The surface that the nanobody covered on its target, a flavodoxin-like domain-containing protein from Eubacteriales, consisted mainly of one face of a helix, the loop after it and the adjoining strand. It mixed charged side chains with small nonpolar patches and accessible backbone.

The target sequence was: MKTAFVFYSYTGKTRALAEKRAGKEQAELIEIKEKKRRSTVAAYVLGSLAARRQKRAEIEPVAADFADYDKIVVAVPLWAGFPAPAFNSILELLPRGAKVELIITSGSGNSTGSREKTMALAASKGVQIVSYEDVKTAE

The starting nanobody sequence was: QVQLVESGGALVQPGGSLRLSCAASGFTISDHLMRWYRQAPGKEREWVAGMFPDDGFTSYEDSVKGRFTISRDDARNTVYLQMNSLKPEDTAVYYCNVQINGNYWGQGTQVTVSS

Computed backbone of the complex, before any changes:
Amino acid sequence: MKTAFVFYSYTGKTRALAEKRAGKEQAELIEIKEKKRRSTVAAYVLGSLAARRQKRAEIEPVAADFADYDKIVVAVPLWAGFPAPAFNSILELLPRGAKVELIITSGSGNSTGSREKTMALAASKGVQIVSYEDVKTAE
Amino acid sequence: QVQLVESGGALVQPGGSLRLSCAASGFTISDHLMRWYRQAPGKEREWVAGMFPDDGFTSYEDSVKGRFTISRDDARNTVYLQMNSLKPEDTAVYYCNVQINGNYWGQGTQVTVSS
Repeated sequence: MKTAFVFYSYTGKTRALAEKRAGKEQAELIEIKEKKRRSTVAAYVLGSLAARRQKRAEIEPVAADFADYDKIVVAVPLWAGFPAPAFNSILELLPRGAKVELIITSGSGNSTGSREKTMALAASKGVQIVSYEDVKTAE
Repeated sequence: QVQLVESGGALVQPGGSLRLSCAASGFTISDHLMRWYRQAPGKEREWVAGMFPDDGFTSYEDSVKGRFTISRDDARNTVYLQMNSLKPEDTAVYYCNVQINGNYWGQGTQVTVSS
């Protein structure tokens, strides 16, 4: 079984989770980076607005071909109740028909306010979220 | 050719310290995800620590956090694991790992913590 663990992280909390989860199952860890790192103010204000509008982020090129993997795990943080904009960019990279295990990280551990919209967006891109997990991150 | 050679494993008393080295060749360590794993007798290999490319962001398995430190020397193309406050449960073979379109492993170095 060949597993890709794809993630975006801003403060490093999602990175730490991804490394631990991918290390445990020996998954290939693929970090999604924005072309330009947002300042703290830009993330809080502009990033949150983009997340609520389900806009994508400008990301660095990703060499991986996701059709080569049997299992795809995606982990992203929650911004203003929505997955960070990089999640929407990740959906654009996935092949139509892809099955994804989704992990949403947040301080609250609760993304229920956006879950239906997140599922609908993924479906509109031909991506099936087969597992949806909220993970509360510690400080 | 990608090659990883660990060294520094030893027998130490509980509470002691040890520094492991992983000399890398065939690639530049700052361009890739570098990790330490360990395997205790009768157990599966488990992840211990990792260092991300570029900015060198580090992460640790919970039981070693605060006691172990991963670091690198880019000029020597070498990764280190500083292990402090060693406990008997840290006894294992320690492996260096790099992710380059798949995984490469060193031969391992034995660490034994015993009275």

Residues were numbered sequentially along each chain, without an antibody numbering scheme. At the outset, binder R35 in CDR1 formed a salt bridge with target E19, while binder D54, D55 and D62 paired with target K33, R15 and K20, respectively. In CDR2, F52 lay against target F7, R15, E19 and L29, and framework W47 covered target E19, K20 and G23. Binder L33 and Q99 met the strand. All structures and outcomes were computed, not measured, with each effect inferred by comparing modelled interfaces. Each step edited the best design so far, called the template, and was judged against it.

In the first step, the predicted effect of F57→S + N101→R on binding was favorable. Binder F57 had rested on target G12 and R15, whereas serine formed a hydrogen bond with R15. Binder D54 also gained a salt bridge to R15, although it came near the like-charged target E31. Position 101 in CDR3 only grazed target E28 before and after. Better polar pairing around R15 was a plausible cause, but neither edit was tested alone. Both entered the template.

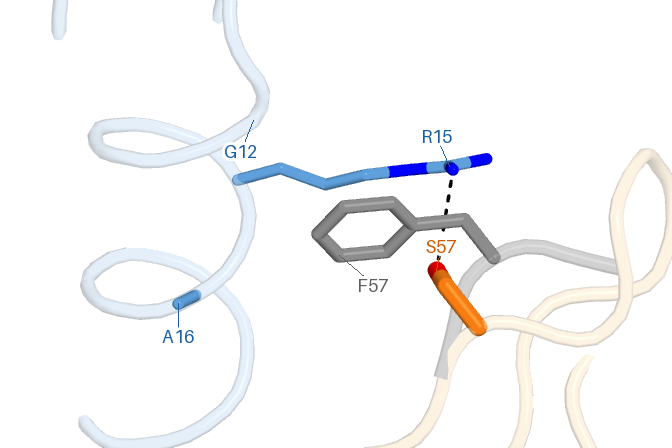
The F57→S edit beside target G12, R15 and A16, with the old side chain in gray, the new one in orange and target residues in blue. Only one of the repeated predictions is pictured each time, with dashes for its possible hydrogen bonds; the text goes by what most predictions agree on, which may be fewer bonds.

With G102→S, binding was expected to be far poorer. This CDR3 glycine had only brushed target E28, and serine found no lasting partner. Binder Q99 gained contact with target L29, while binder S59 lost contact with target E19. These small shifts did not explain so large a decline; the loop may have needed a backbone shape most accessible to glycine.

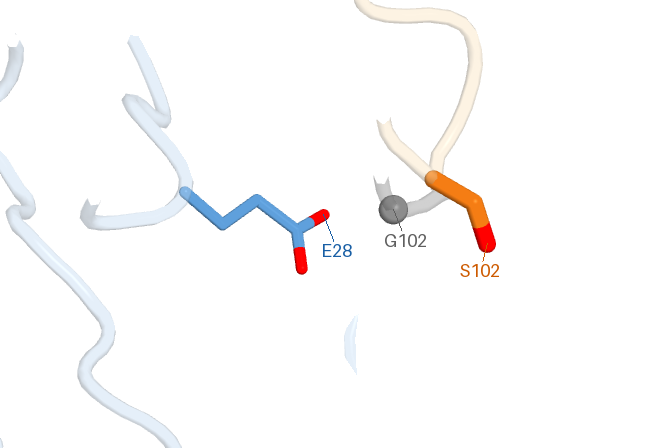
The G102→S edit with target E28.

Computationally, the binder carrying F52→L + R101→G bound less well than the template. Leucine at 52 still met target R15 and E19 but no longer reached F7 or L29, and position 101 remained marginal. Binder S57 lost its hydrogen bond to target R15, and binder W47 exchanged target E19 for K24. New hydrogen bonds from binder R35 and R45 to the target loop apparently did not compensate.

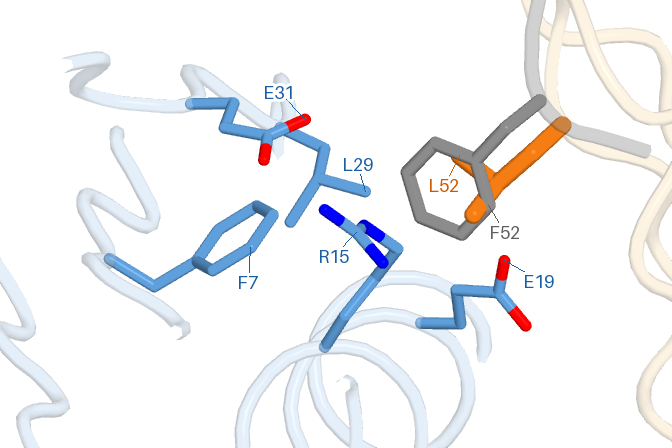
The F52→L edit among target F7, R15, E19, L29 and E31.

The modelled effect of F52→L alone was also unfavorable, so the decline did not require the edit at 101. Leucine now touched only target R15, and binder D54 and S57 both lost their polar links to that arginine. The broad phenylalanine ring seemed to span helix and strand, and perhaps to steady R15, in a way that the smaller leucine could not.

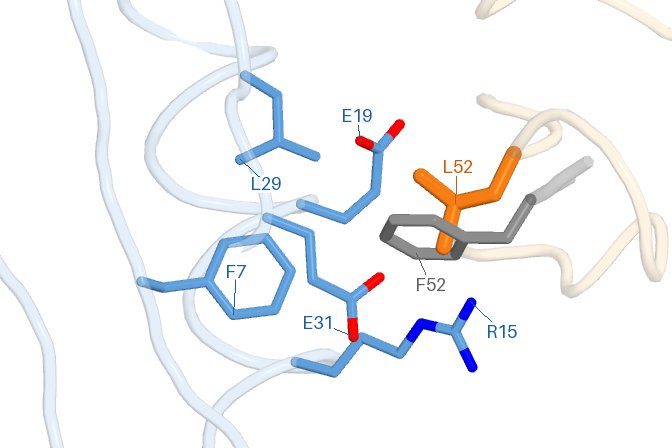
The single F52→L edit with target F7, R15, E19, L29 and E31.

When D54→Y was made, the predicted binding was poorer. Aspartate had formed salt bridges with target R15 and K33, whereas tyrosine made no persistent contact. The edit removed the like-charge encounter with target E31, but another appeared between binder K65 and target K20. Losing the salt bridges with too little in return probably accounted for the result, and the template was retained.

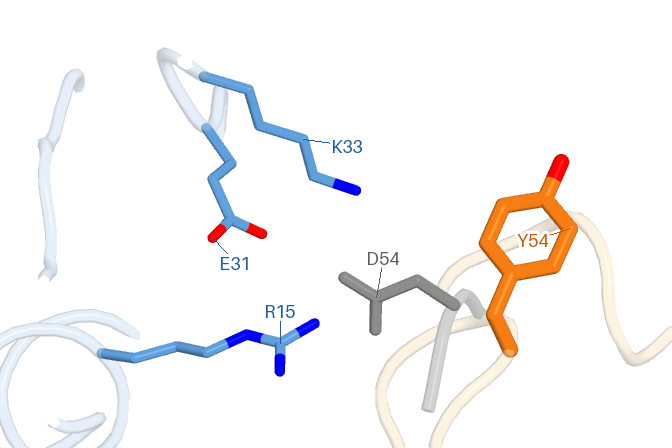
The D54→Y edit near target R15, E31 and K33.

In the calculation, the binder carrying F52→Q + D54→P + R101→G bound far less well than the template. It could not be placed reliably on the target, so its new contacts were unknown. The ring at 52 and the charge at 54 had been removed together, and proline may also have distorted CDR2, but the contributions could not be separated.

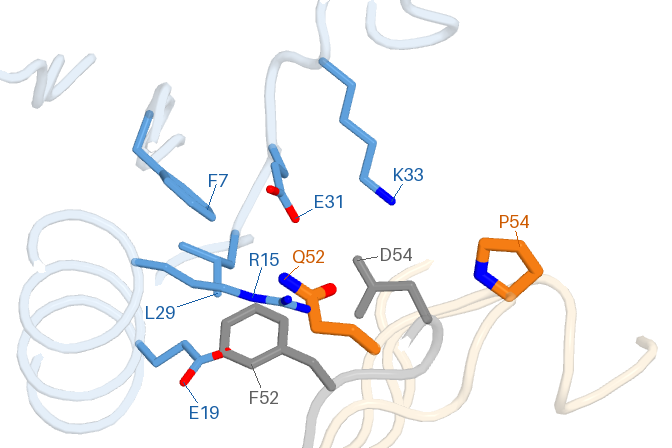
The F52→Q and D54→P edits with target F7, R15, E19, L29, E31 and K33.

For D54→L + S59→I + R101→G, the predicted effect on binding was favorable. In CDR2, S59 had touched target E19, while isoleucine extended across A16, E19 and K20, where an alanine and the aliphatic stems of two charged residues offered a nonpolar ledge. Binder L54 had no stable partner, and G101 only skimmed target K2. Hydrogen bonds appeared from binder W47 to target E19, and from binder R35 and N103 to the backbone of target A27 and Q26, respectively. These gains plausibly outweighed the lost salt bridges at 54, although this step alone could not assign credit. All three edits were carried forward.

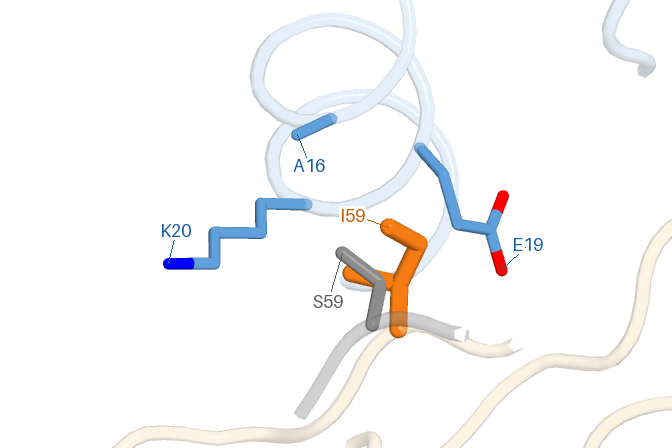
The S59→I edit against target A16, E19 and K20.

With R35→M + G50→L + F52→L, binding was expected to be much poorer, and no dependable arrangement of the complex emerged. Binder R35 had held both the carboxylate of target E19 and the backbone of A27, roles that methionine could not fill. Leucine at 50 added bulk near E19 where glycine had scarcely touched it, and the ring at 52 was gone. Any of these could have contributed.

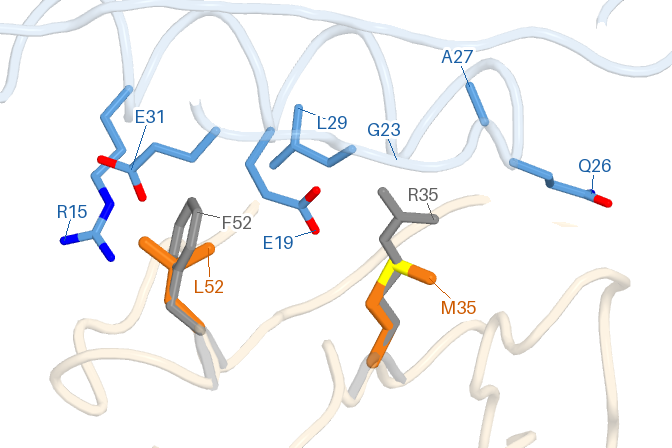
The F52→L and R35→M edits, overlaid on the template's pose, with target residues including R15, E19, A27 and L29.

Computationally, the binder carrying L33→G + F52→V + Q99→L bound much less favorably than the template, and its position was uncertain. Binder L33 and F52 had both rested on target E19 and L29, while Q99 in CDR3 had formed hydrogen bonds with the backbone of target Q26 and E28. Shrinking two nonpolar side chains and removing the amide probably loosened the hold on the strand from both sides.

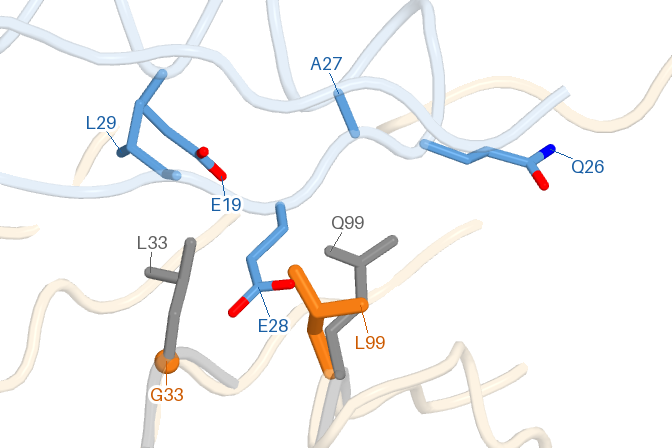
The Q99→L and L33→G edits, overlaid on the template's pose, with target E19 and Q26 to L29.

The computed effect of F52→S + S57→Q + I59→V was strongly unfavorable. No trustworthy contacts could be read from the model. All three CDR2 positions had faced the helix, together touching target R15, A16, E19 and K20. Serine and valine offered less nonpolar surface, and glutamine may have been too long to reproduce the hydrogen bond to R15.

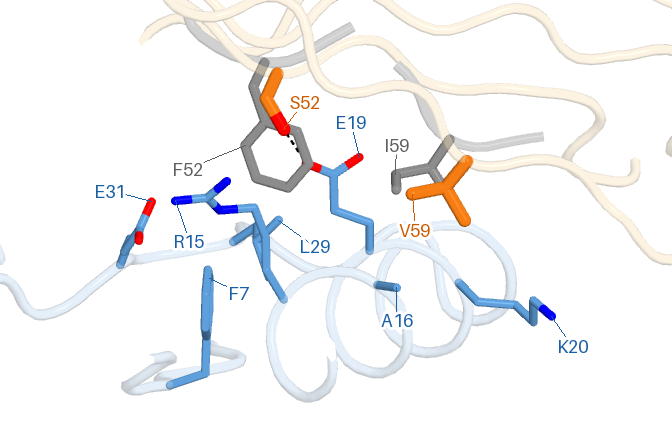
The I59→V and F52→S edits with target residues including R15, A16, E19, K20 and L29.

Once R35→L + S57→D was introduced, predicted binding was far poorer, with no settled placement of the binder. Aspartate at 57 might in principle have paired with target R15, the partner of the former serine. Leucine at 35, however, could make neither the salt bridge to target E19 nor the hydrogen bond to A27. Whether the aspartate helped or added to the loss remained unknown.

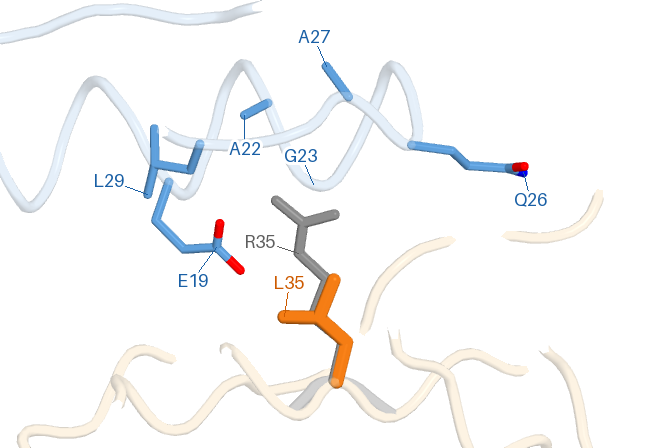
The R35→L edit, overlaid on the template's pose, with target residues including E19, A22 and A27.

As modelled, the binder carrying R35→K + G50→D + F52→I bound far less well than the template, and its interface was unresolved. Lysine kept the charge at 35 but lacked the branched guanidinium group suited to engaging target E19 and A27 together. Aspartate at 50 would have put a like charge near E19, and isoleucine replaced the ring at 52. The step therefore did not establish whether lysine alone would be tolerated.

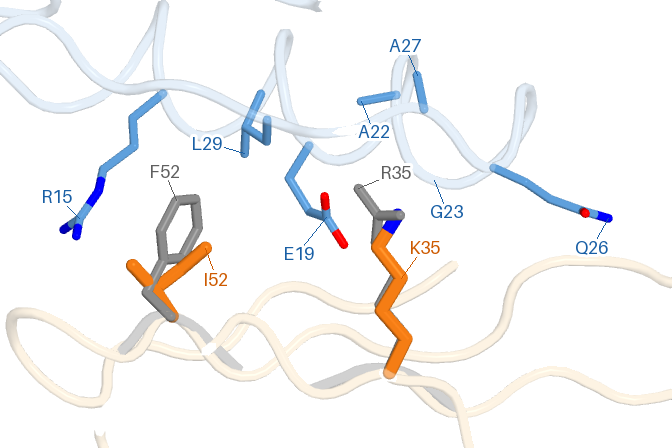
The F52→I and R35→K edits, overlaid on the template's pose, with target residues including R15, E19, A27 and L29.

The predicted effect of the reversion I59→S was strongly unfavorable. Without the isoleucine that had covered target A16, E19 and K20, the binder had no reliable placement. This single edit isolated the importance of I59 in the template. Serine had sufficed for a defined interface in earlier designs that still had D54, which suggested that the nonpolar contact mattered more once those salt bridges were gone.

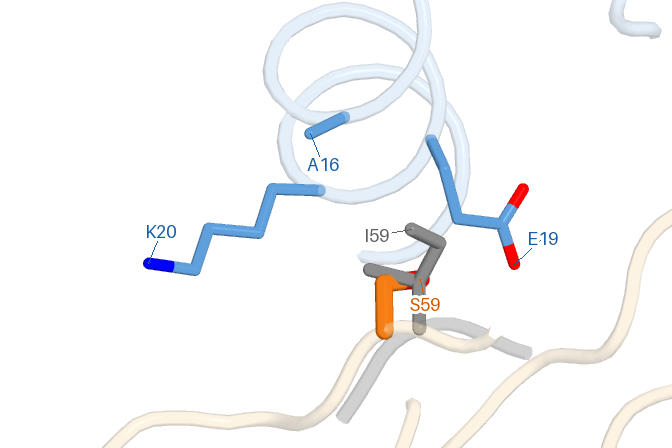
The I59→S edit beside target A16, E19 and K20.

With R35→H + N103→W, binding was expected to be much poorer, and the geometry of the complex was in doubt. Histidine, shorter than arginine and mostly neutral, was unlikely to maintain the links to target E19 and A27. In CDR3, bulky tryptophan replaced an asparagine that had bonded to the backbone of target Q26. Neither edit could be blamed individually.

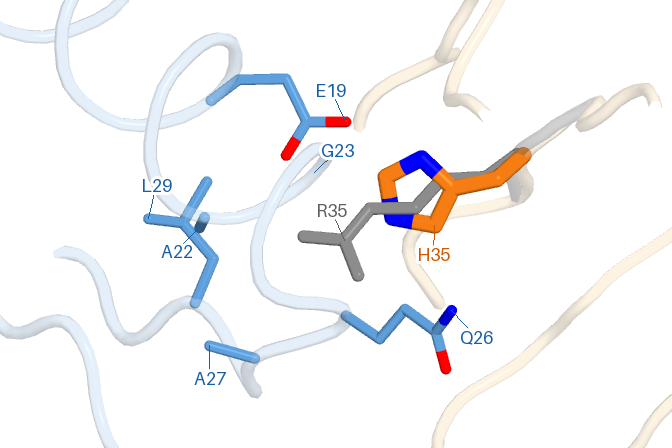
The R35→H edit, overlaid on the template's pose, with target residues including E19, Q26 and A27.

Computationally, the binder carrying F52→L, now made in the template containing L54 and I59, bound far less favorably. Phenylalanine had contacted target R15, E19 and L29, and the leucine variant could not be positioned with confidence. The penalty was larger than for the same edit earlier, possibly because CDR2 relied more on packing in the absence of D54.

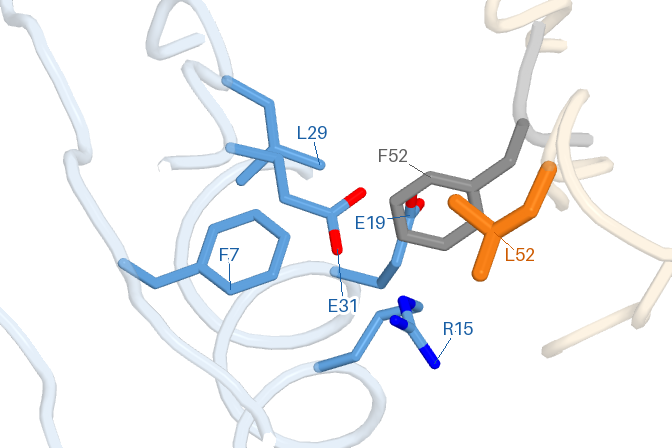
The F52→L edit alongside target F7, R15, E19, L29 and E31.

The modelled effect of N103→L on binding was favorable. The hydrogen bond from asparagine to the backbone of target Q26 gave way to packing against target E28, presumably along its aliphatic stem. Binder R45 gained a backbone hydrogen bond to Q26, and binder Q99 gained contact with target L29. A medium-sized nonpolar side chain thus appeared to improve the fit along the strand while Q26 kept a polar partner. The edit joined the template.

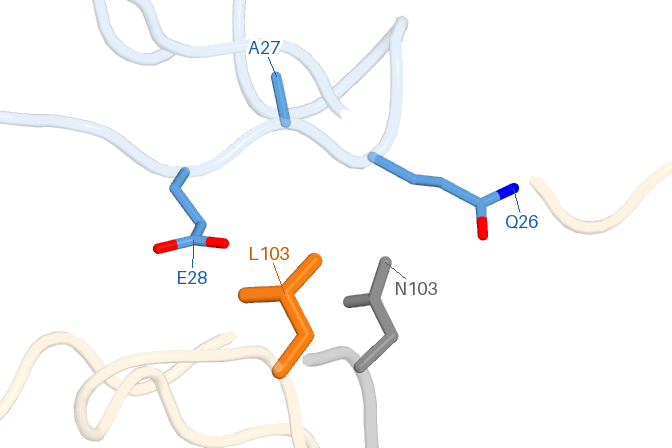
The N103→L edit with target Q26, A27 and E28.

When G102→Y was made, predicted binding was far poorer, and no credible placement was obtained. Glycine had made only glancing contact with target E28, so lost contacts offered little explanation. Since small serine and large tyrosine had both been costly, CDR3 probably needed either the backbone freedom of glycine or the absence of a side chain here.

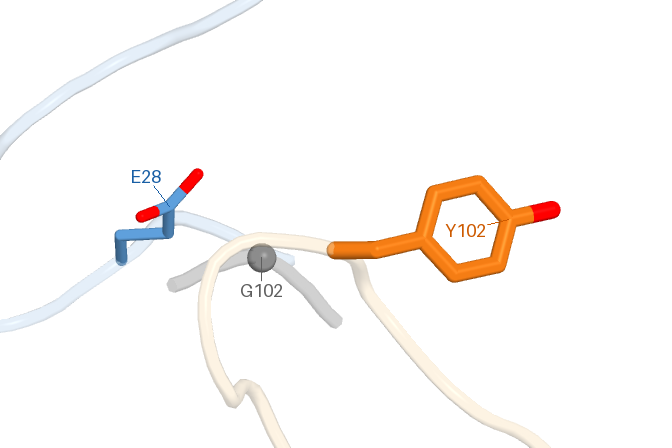
The G102→Y edit, overlaid on the template's pose, with target E28.

The best design overall was the template obtained with N103→L. It differed from the start by D54→L + F57→S + S59→I + N101→G + N103→L and was predicted to bind far better, with a confidently modelled interface.

Its sequence was: QVQLVESGGALVQPGGSLRLSCAASGFTISDHLMRWYRQAPGKEREWVAGMFPLDGSTIYEDSVKGRFTISRDDARNTVYLQMNSLKPEDTAVYYCNVQIGGLYWGQGTQVTVSS

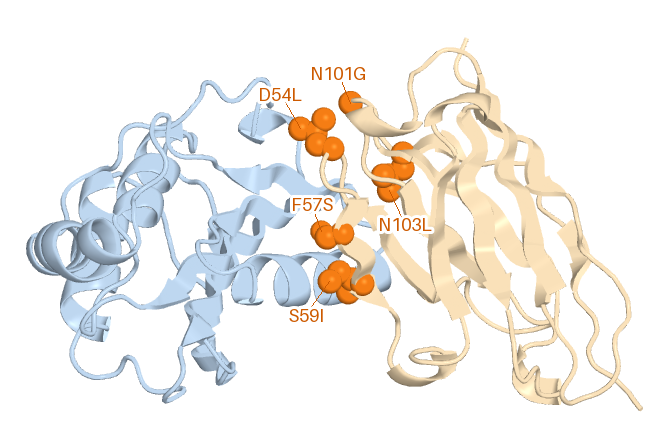
The final complex, with the target in pale blue, the binder in pale orange and side chains that differ from the start as orange spheres.

Taken together, the predictions favored a binder that spanned helix and strand with nonpolar side chains while pairing with the charges around them. Single edits gave the clearest support to phenylalanine at 52 over target R15, E19 and L29, isoleucine at 59 over target A16, E19 and K20, leucine at 103 against target E28, and glycine at 102. Arginine at 35 linked target E19 to the backbone of A27, and every variant lacking it fared far worse, although each carried other edits. Binder D55 and S57 supplied polar partners for target R15, and binder D62 for target K20. Binder L33 and Q99 held the strand, while framework Y37, R45, W47 and W105, never edited, covered the end of the helix and the loop.

The predictions argued against replacing the ring at 52, shrinking 59 to serine, adding a side chain at 102 or, less directly, giving up R35. Position 101 appeared to contribute little, and the acid at 54 proved dispensable only in a design that also gained packing on the helix.